Side-chain preferences of a minibinder against a putative pre-16S rRNA nuclease

A glycine, with no side chain to shield its backbone, lies in a strand at the binding site of the target, a putative pre-16S rRNA nuclease from an unclassified member of the Spirochaetota. The sequence used may represent one domain of the protein. All structures and all changes in binding described here come from computation, not from experiment.

Target sequence: MKRIMAIDYGDARIGIALTDPLQIISSGFKTIPNNKESYDTIYNICIEKDVESIVVGIPFDQNSKIGDAAKKVLSFVKNLQNYFKQKQFELPFYEEDERYSTRDALEAMREMKVKNNKKKELVDTIAAANILSSFMRNRQKIKLELDKYK

Starting minibinder, 92 residues: SLRKLKDFLYEIFDVFKEKYPELVEESEEDLEKAKDETEILLVFFNNALNLNKDDLKKVLKMVEEAKGGDFDDYEEDIEFMIIIVKVVIARQ

Folding the sequences together gives this model.
Amino acid sequence: MKRIMAIDYGDARIGIALTDPLQIISSGFKTIPNNKESYDTIYNICIEKDVESIVVGIPFDQNSKIGDAAKKVLSFVKNLQNYFKQKQFELPFYEEDERYSTRDALEAMREMKVKNNKKKELVDTIAAANILSSFMRNRQKIKLELDKYK
Amino acid sequence: SLRKLKDFLYEIFDVFKEKYPELVEESEEDLEKAKDETEILLVFFNNALNLNKDDLKKVLKMVEEAKGGDFDDYEEDIEFMIIIVKVVIARQ
């Protein structure tokens, strides 16, 4: 088996988590800046860590609809997939509904006195690891198909 | 220095070494490499994420007792560890 990656996309930062190669242990890996170099950084991690699939947290609104935050995530996924195609690289993407995550607790962590940029990055890494842990516990994995969200 | 905080985490990890031998081995390797408080907190989180709920409650008790102890220089880190465990418990 190969590793699974989870991504917590944010306007400023992207949190990344990985499983082990046997997909038993989920771990927060790192947070990277959200900029044009992020696609290549993610690609290189996928190659280096032998990633077979990517889980992306989707922040649906309270009516199970695609709001502005979810639209940004879906646009990011489209751009990442296009970047992967330019590298002649492809892997399946899965979605994880962030509404059923520990969103309230994570927001409380973000609102607390997190003064240090490194601790802000830690919260984003934790968010990615929670997405990954939730995905691994699901009985059914939901494939991310961008056509579904026109 | 970071030694006191690392020693505390080694103490926590030792409680689970027999039940979670591979997890603890990874946690101790990562802890040894950790260079700052944030990396230490990530090691703590990654360990906690893979514990069951009953073991997480044991960890929470250990961390809460440390809050009342001699970790004044690490008060913010101890508070963050408490929140981390509560986040992981709520996930389950």

The glycine is the target's G28. Binder helix 3 runs past it and along the target helix bearing L122, I126 and A129, while binder helix 5 meets the target's A105, M109 and M112. Each mutant carries one substitution in the binder and is compared with the template, the best design up to that point.

1. L41V leaves predicted affinity about the same. Like the leucine before it, this helix 3 valine rests against the target's L122, although the neighboring binder residue L42 loses touch with the target's G28. A smaller hydrophobic side chain appears sufficient here, but offers no advantage, and the template keeps L41.

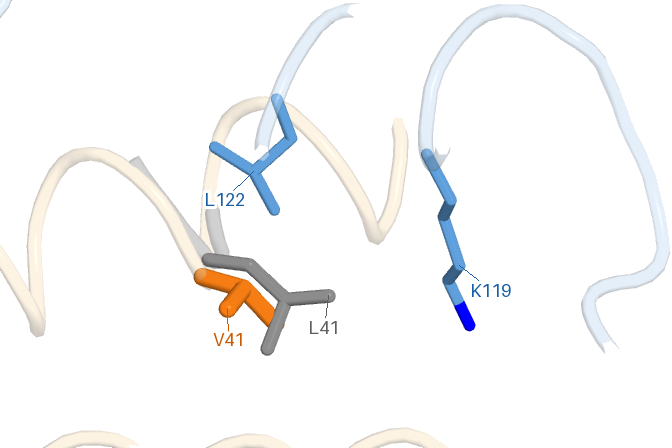
L41V near target residues K119 and L122, with the old side chain in gray, the new one in orange and the target's residues in blue. Here and below, any dashes link polar atoms that lie close in one sampled model; the description keeps to bonds found in a majority of the models.

2. With Q92E, predicted affinity is essentially unchanged. The terminal glutamine only grazes the target's R137, and glutamate, despite its complementary charge, finds no lasting partner. The binder's R91 gains contact with R137, including a backbone hydrogen bond, while leaving the target's T102. The substitution is not retained.

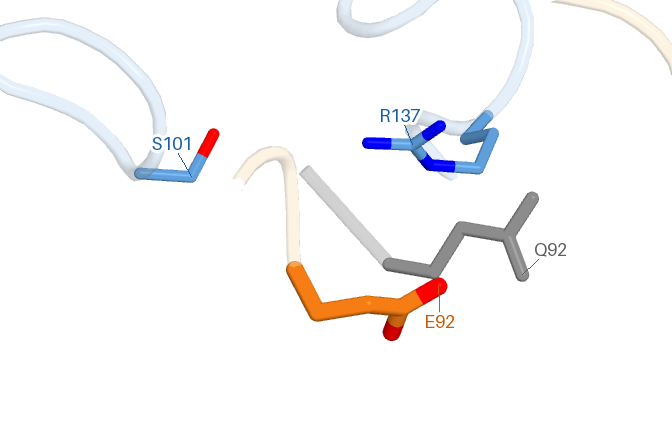
Q92E shown with target residues S101 and R137.

3. Q92N scores level with the template. The shorter amide brushes the target's S101 and R137, and the binder's R91 again loses the target's T102. Position 92 seems too loosely engaged for either replacement to matter, and it remains glutamine.

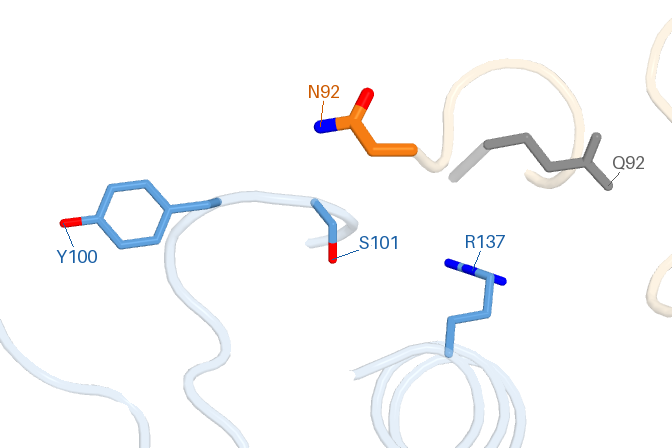
Q92N shown with target residues Y100, S101 and R137.

4. I83V is computed to be roughly neutral. On helix 5, valine touches the same target methionines as isoleucine, M109 and M112, so the missing carbon costs neither partner. Elsewhere, the binder's F80 reaches the target's V114 and its R91 hydrogen-bonds to the target's S133, while its N50 slips off the target's I25. The template is unchanged.

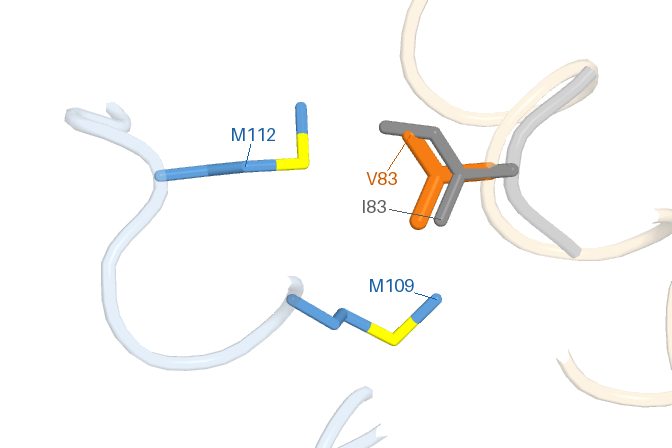
I83V beside the target's M109 and M112.

5. Predicted affinity falls sharply with N46S. In the template, this helix 3 asparagine lies against the target's S27 and hydrogen-bonds to the backbone of G28. The mutant cannot be placed on the target with confidence, so its contacts are unknown. Serine may be too short to reach the strand and supply a bond that helps position the helix. N46 stays.

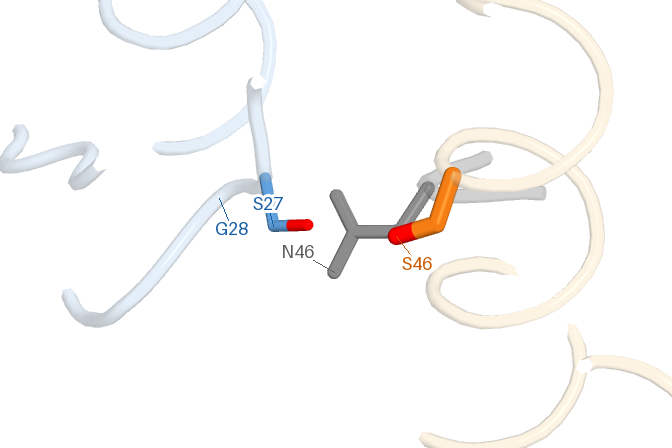
N46S beside the target's S27 and G28.

6. E26Y scores above the template. The glutamate, on binder helix 2, makes only glancing contact with the target's I25, whereas tyrosine settles against it. An aromatic ring is a more natural cover for an isoleucine than a charged carboxylate, which probably accounts for the gain. The binder's R91 also forms a hydrogen bond with the target's S133. This mutant becomes the template.

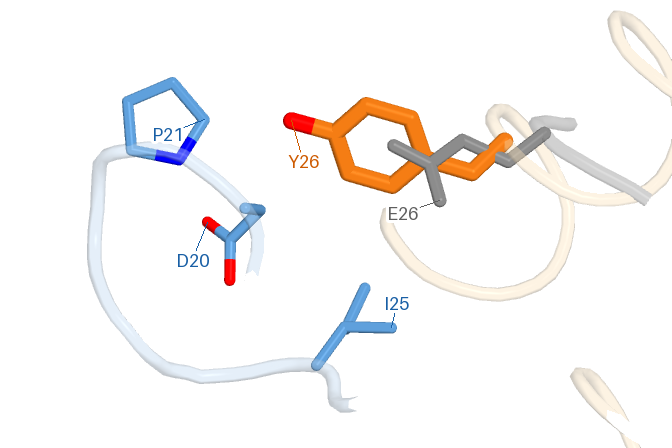
E26Y shown with target residues D20, P21 and I25.

7. For I84S, predicted affinity is higher. The helix 5 isoleucine presses on the target's I126, while serine gives up that contact and scarcely reaches the target's M109. The binder's F80, a turn away, now meets I126 instead. One reading is that removing a branched side chain lets the aromatic ring sit more closely against the target, so that small size matters more than the hydroxyl. S84 joins the template.

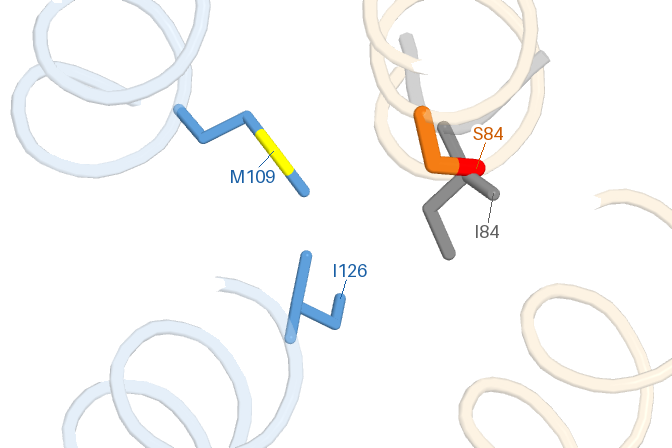
I84S shown with the target's M109 and I126.

8. L42R is computed to be strongly unfavorable. Leucine, in helix 3, fits among the target's G28, L122 and T125, and arginine keeps only L122. The binder's T38 and L41 also lose the target's L122, and F80 loses its I126. New contacts from the binder's T38 to the target's K119, and from the L49 backbone to the target's S133, evidently do not compensate. A long, charged side chain seems ill suited to this largely nonpolar hollow, and L42 is kept.

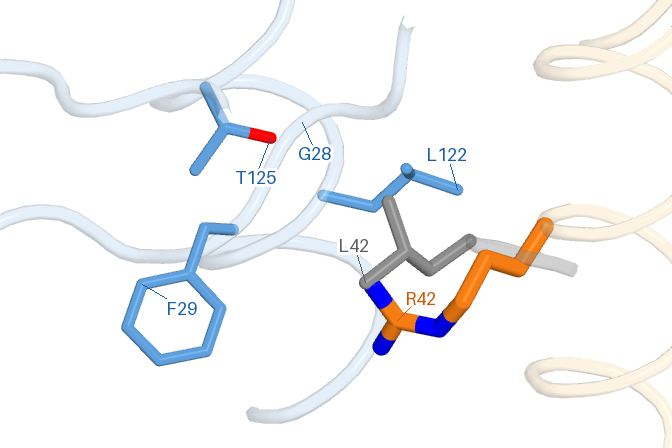
L42R among target residues G28, F29, L122 and T125.

9. Predicted affinity is lower for T38D. The helix 3 threonine contacts the target's K118 and L122; aspartate keeps L122 but turns to K119, forming a salt bridge. Meanwhile the binder's D36 loses its salt bridge with K118, and its V87 parts from the target's M109. The new ion pair thus comes at the expense of an existing one, and a carboxylate beside a leucine may be costly to strip of water. The template retains T38.

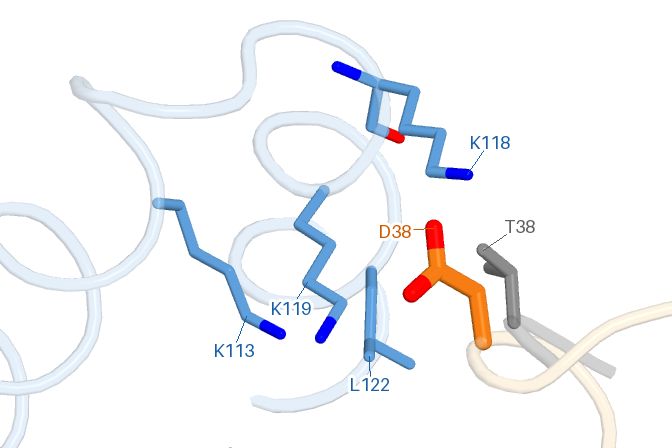
T38D shown with target residues K113, K118, K119 and L122.

10. D73E makes no appreciable difference to predicted affinity. Neither acid at this binder loop position holds a stable contact with the target. The binder's V87 loses the target's M109 here too, which suggests that this contact alone counts for little. The substitution is set aside.

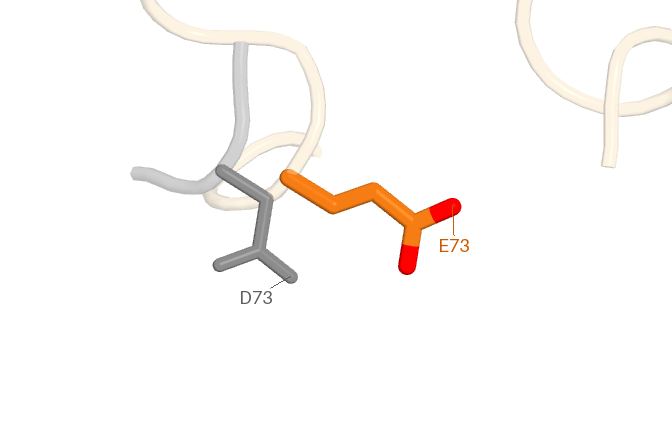
D73E, with no target residue near enough to be drawn.

11. L42M scores below the template. Methionine touches the same target residues as leucine, G28, L122 and T125, while the binder's E79 gains the target's M112 and its V87 loses M109. These contacts do not explain the decline. Possibly the flexible, unbranched chain fills the hollow less snugly than leucine, which remains in place.

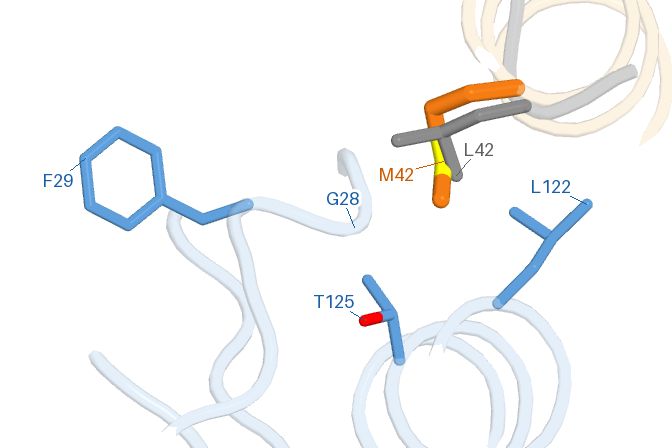
L42M among target residues G28, F29, L122 and T125.

12. With N50M, predicted affinity is much lower. The helix 3 asparagine both touches the target's I25 and hydrogen-bonds to the backbone of its S26. Methionine preserves the first interaction but has no amide to make the second. The binder's L23 also leaves I25, although E79 picks up the target's M112. The strand's backbone appears to need a polar partner here, and N50 is retained.

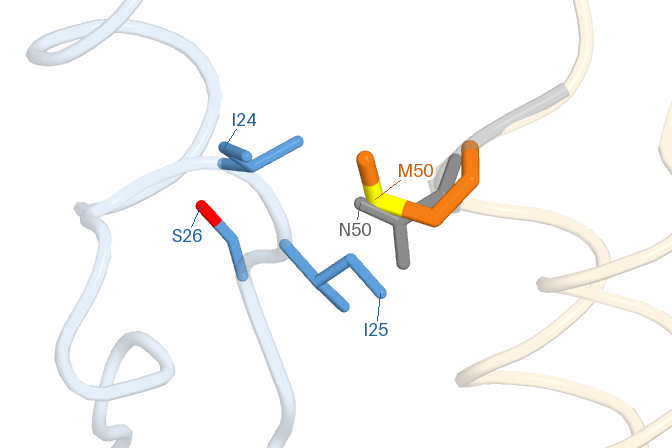
N50M beside target residues I24, I25 and S26.

13. L42A scores far below the template. Alanine reaches the target's L122 but not G28 or T125. As with arginine, the binder's T38 and L41 lose L122 and its F80 loses I126, while T38 moves to the target's K119 and L49 gains contacts at the target's N130 and S133. Since smaller, charged and more flexible replacements all fare worse, the site probably depends on leucine's particular shape as well as its hydrophobicity. The template keeps it.

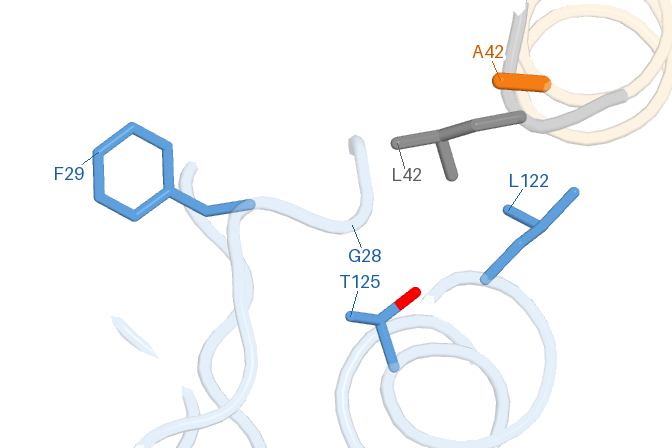
L42A among target residues G28, F29, L122 and T125.

14. Predicted affinity falls steeply for L49Y. This helix 3 leucine sits between the target's S26, A129 and S133. Tyrosine loses S26 but reaches the target's N130, hydrogen-bonding to both its side chain and its backbone, and the binder's E76 gains a bond to the backbone of the target's K115. However, the binder's L42 loses the target's T125, and R91 loses T102. The ring may be too bulky for the space, disturbing the fit by more than the new bonds repay. L49 stays.

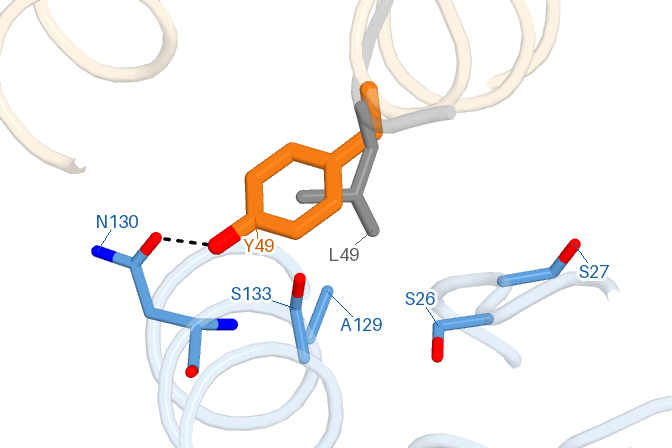
L49Y shown with target residues S26, S27, A129, N130 and S133.

15. R91N is computed to be favorable. In the template, this helix 5 arginine touches the target's S101, T102 and N130 and hydrogen-bonds to S134, but its positive charge lies close to the target's R137. Asparagine keeps T102 and N130, hydrogen-bonds to the N130 backbone and uses its own backbone to bond with R137. Relief of charge repulsion, together with these bonds, likely outweighs the loss of S101 and S134. The mutant is the new template.

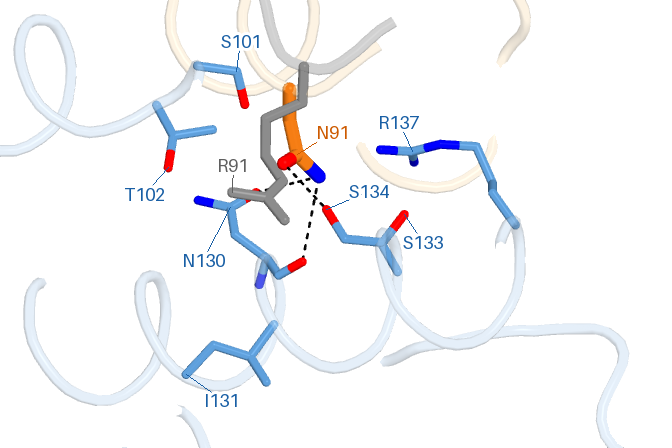
R91N shown with target residues S101, T102, N130, I131, S133, S134 and R137.

16. Predicted affinity rises with I83M. Methionine keeps the contacts of isoleucine with the target's M109 and M112 and extends to its A108. In addition, the binder's S84 settles against M109, and its E37 and L41 engage the target's K119, the glutamate through a salt bridge. Valine, which reaches no new partner, is neutral at this position, so the gain plausibly reflects a longer chain covering more of the nonpolar patch. M83 is adopted.

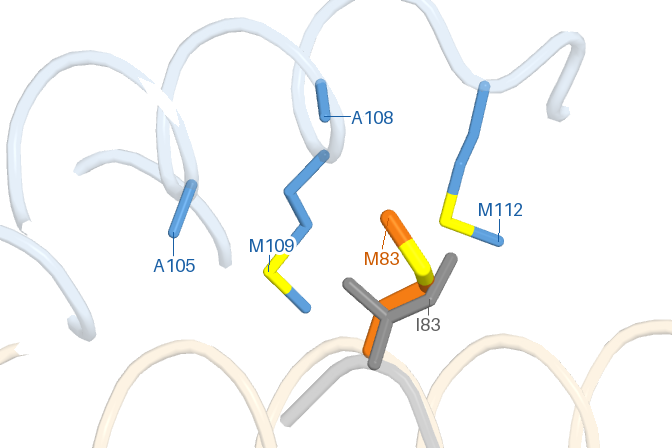
I83M beside target residues A105, A108, M109 and M112.

17. D73E, now made in the template carrying N91 and M83, again leaves predicted affinity about where it was. The loop residue has no persistent partner on the target before or after the substitution, so a longer acid has nothing obvious to offer. The template keeps D73.

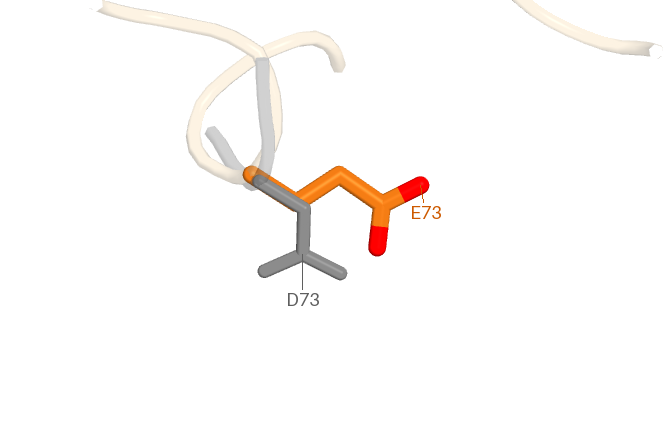
D73E in the later template, with no target residue close enough to appear.

The best design overall is the mutant from step 16, which combines E26Y, I84S, R91N and I83M. Its predicted affinity is far higher than that of the starting design, and its interface is modelled with confidence.

Final sequence: SLRKLKDFLYEIFDVFKEKYPELVEYSEEDLEKAKDETEILLVFFNNALNLNKDDLKKVLKMVEEAKGGDFDDYEEDIEFMIMSVKVVIANQ

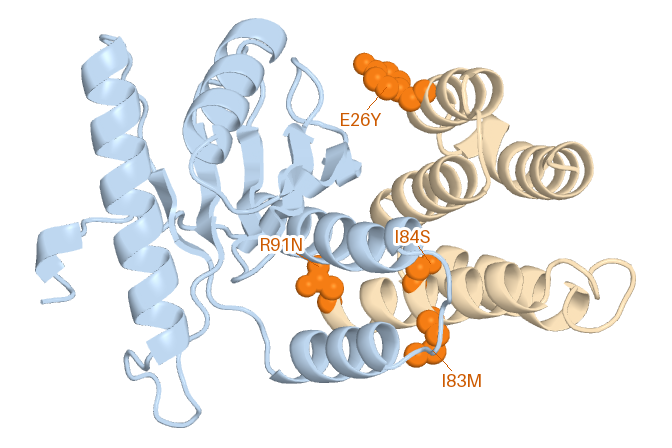
The whole final complex, with the target in pale blue, the binder in pale orange and the side chains that differ from the start as orange spheres.

The predictions favor a binder whose helix 3 combines polar recognition of the target strand with closely fitted hydrophobic side chains. Asparagines at binder positions 46 and 50 bond to the target backbone at G28 and S26, and the replacements tried, serine and methionine respectively, are heavily penalized. Leucine is preferred at 42, beside the target's G28 and L122, and at 49, beside its A129 and S133, whereas position 41 tolerates valine. The binder's F45 and F80 cover the hydrophobic surface around the target's I126, though neither is tested by substitution.

Around this core, the predictions favor an aromatic ring at binder position 26 over the target's I25, a long nonpolar chain at 83 across its A108, M109 and M112, a small residue at 84 that leaves room for F80, and a neutral amide at 91 near its N130 and R137. The binder's D36, E37, E76 and D77 pair with the target's K118 and K119, but a further acid at 38 is computed to be unfavorable, and the changes tried at 73 and 92 bring nothing. The predictions argue against positive charge beside the target's R137, against added bulk at binder position 49, and against buying a new hydrogen bond or salt bridge at the expense of the existing fit.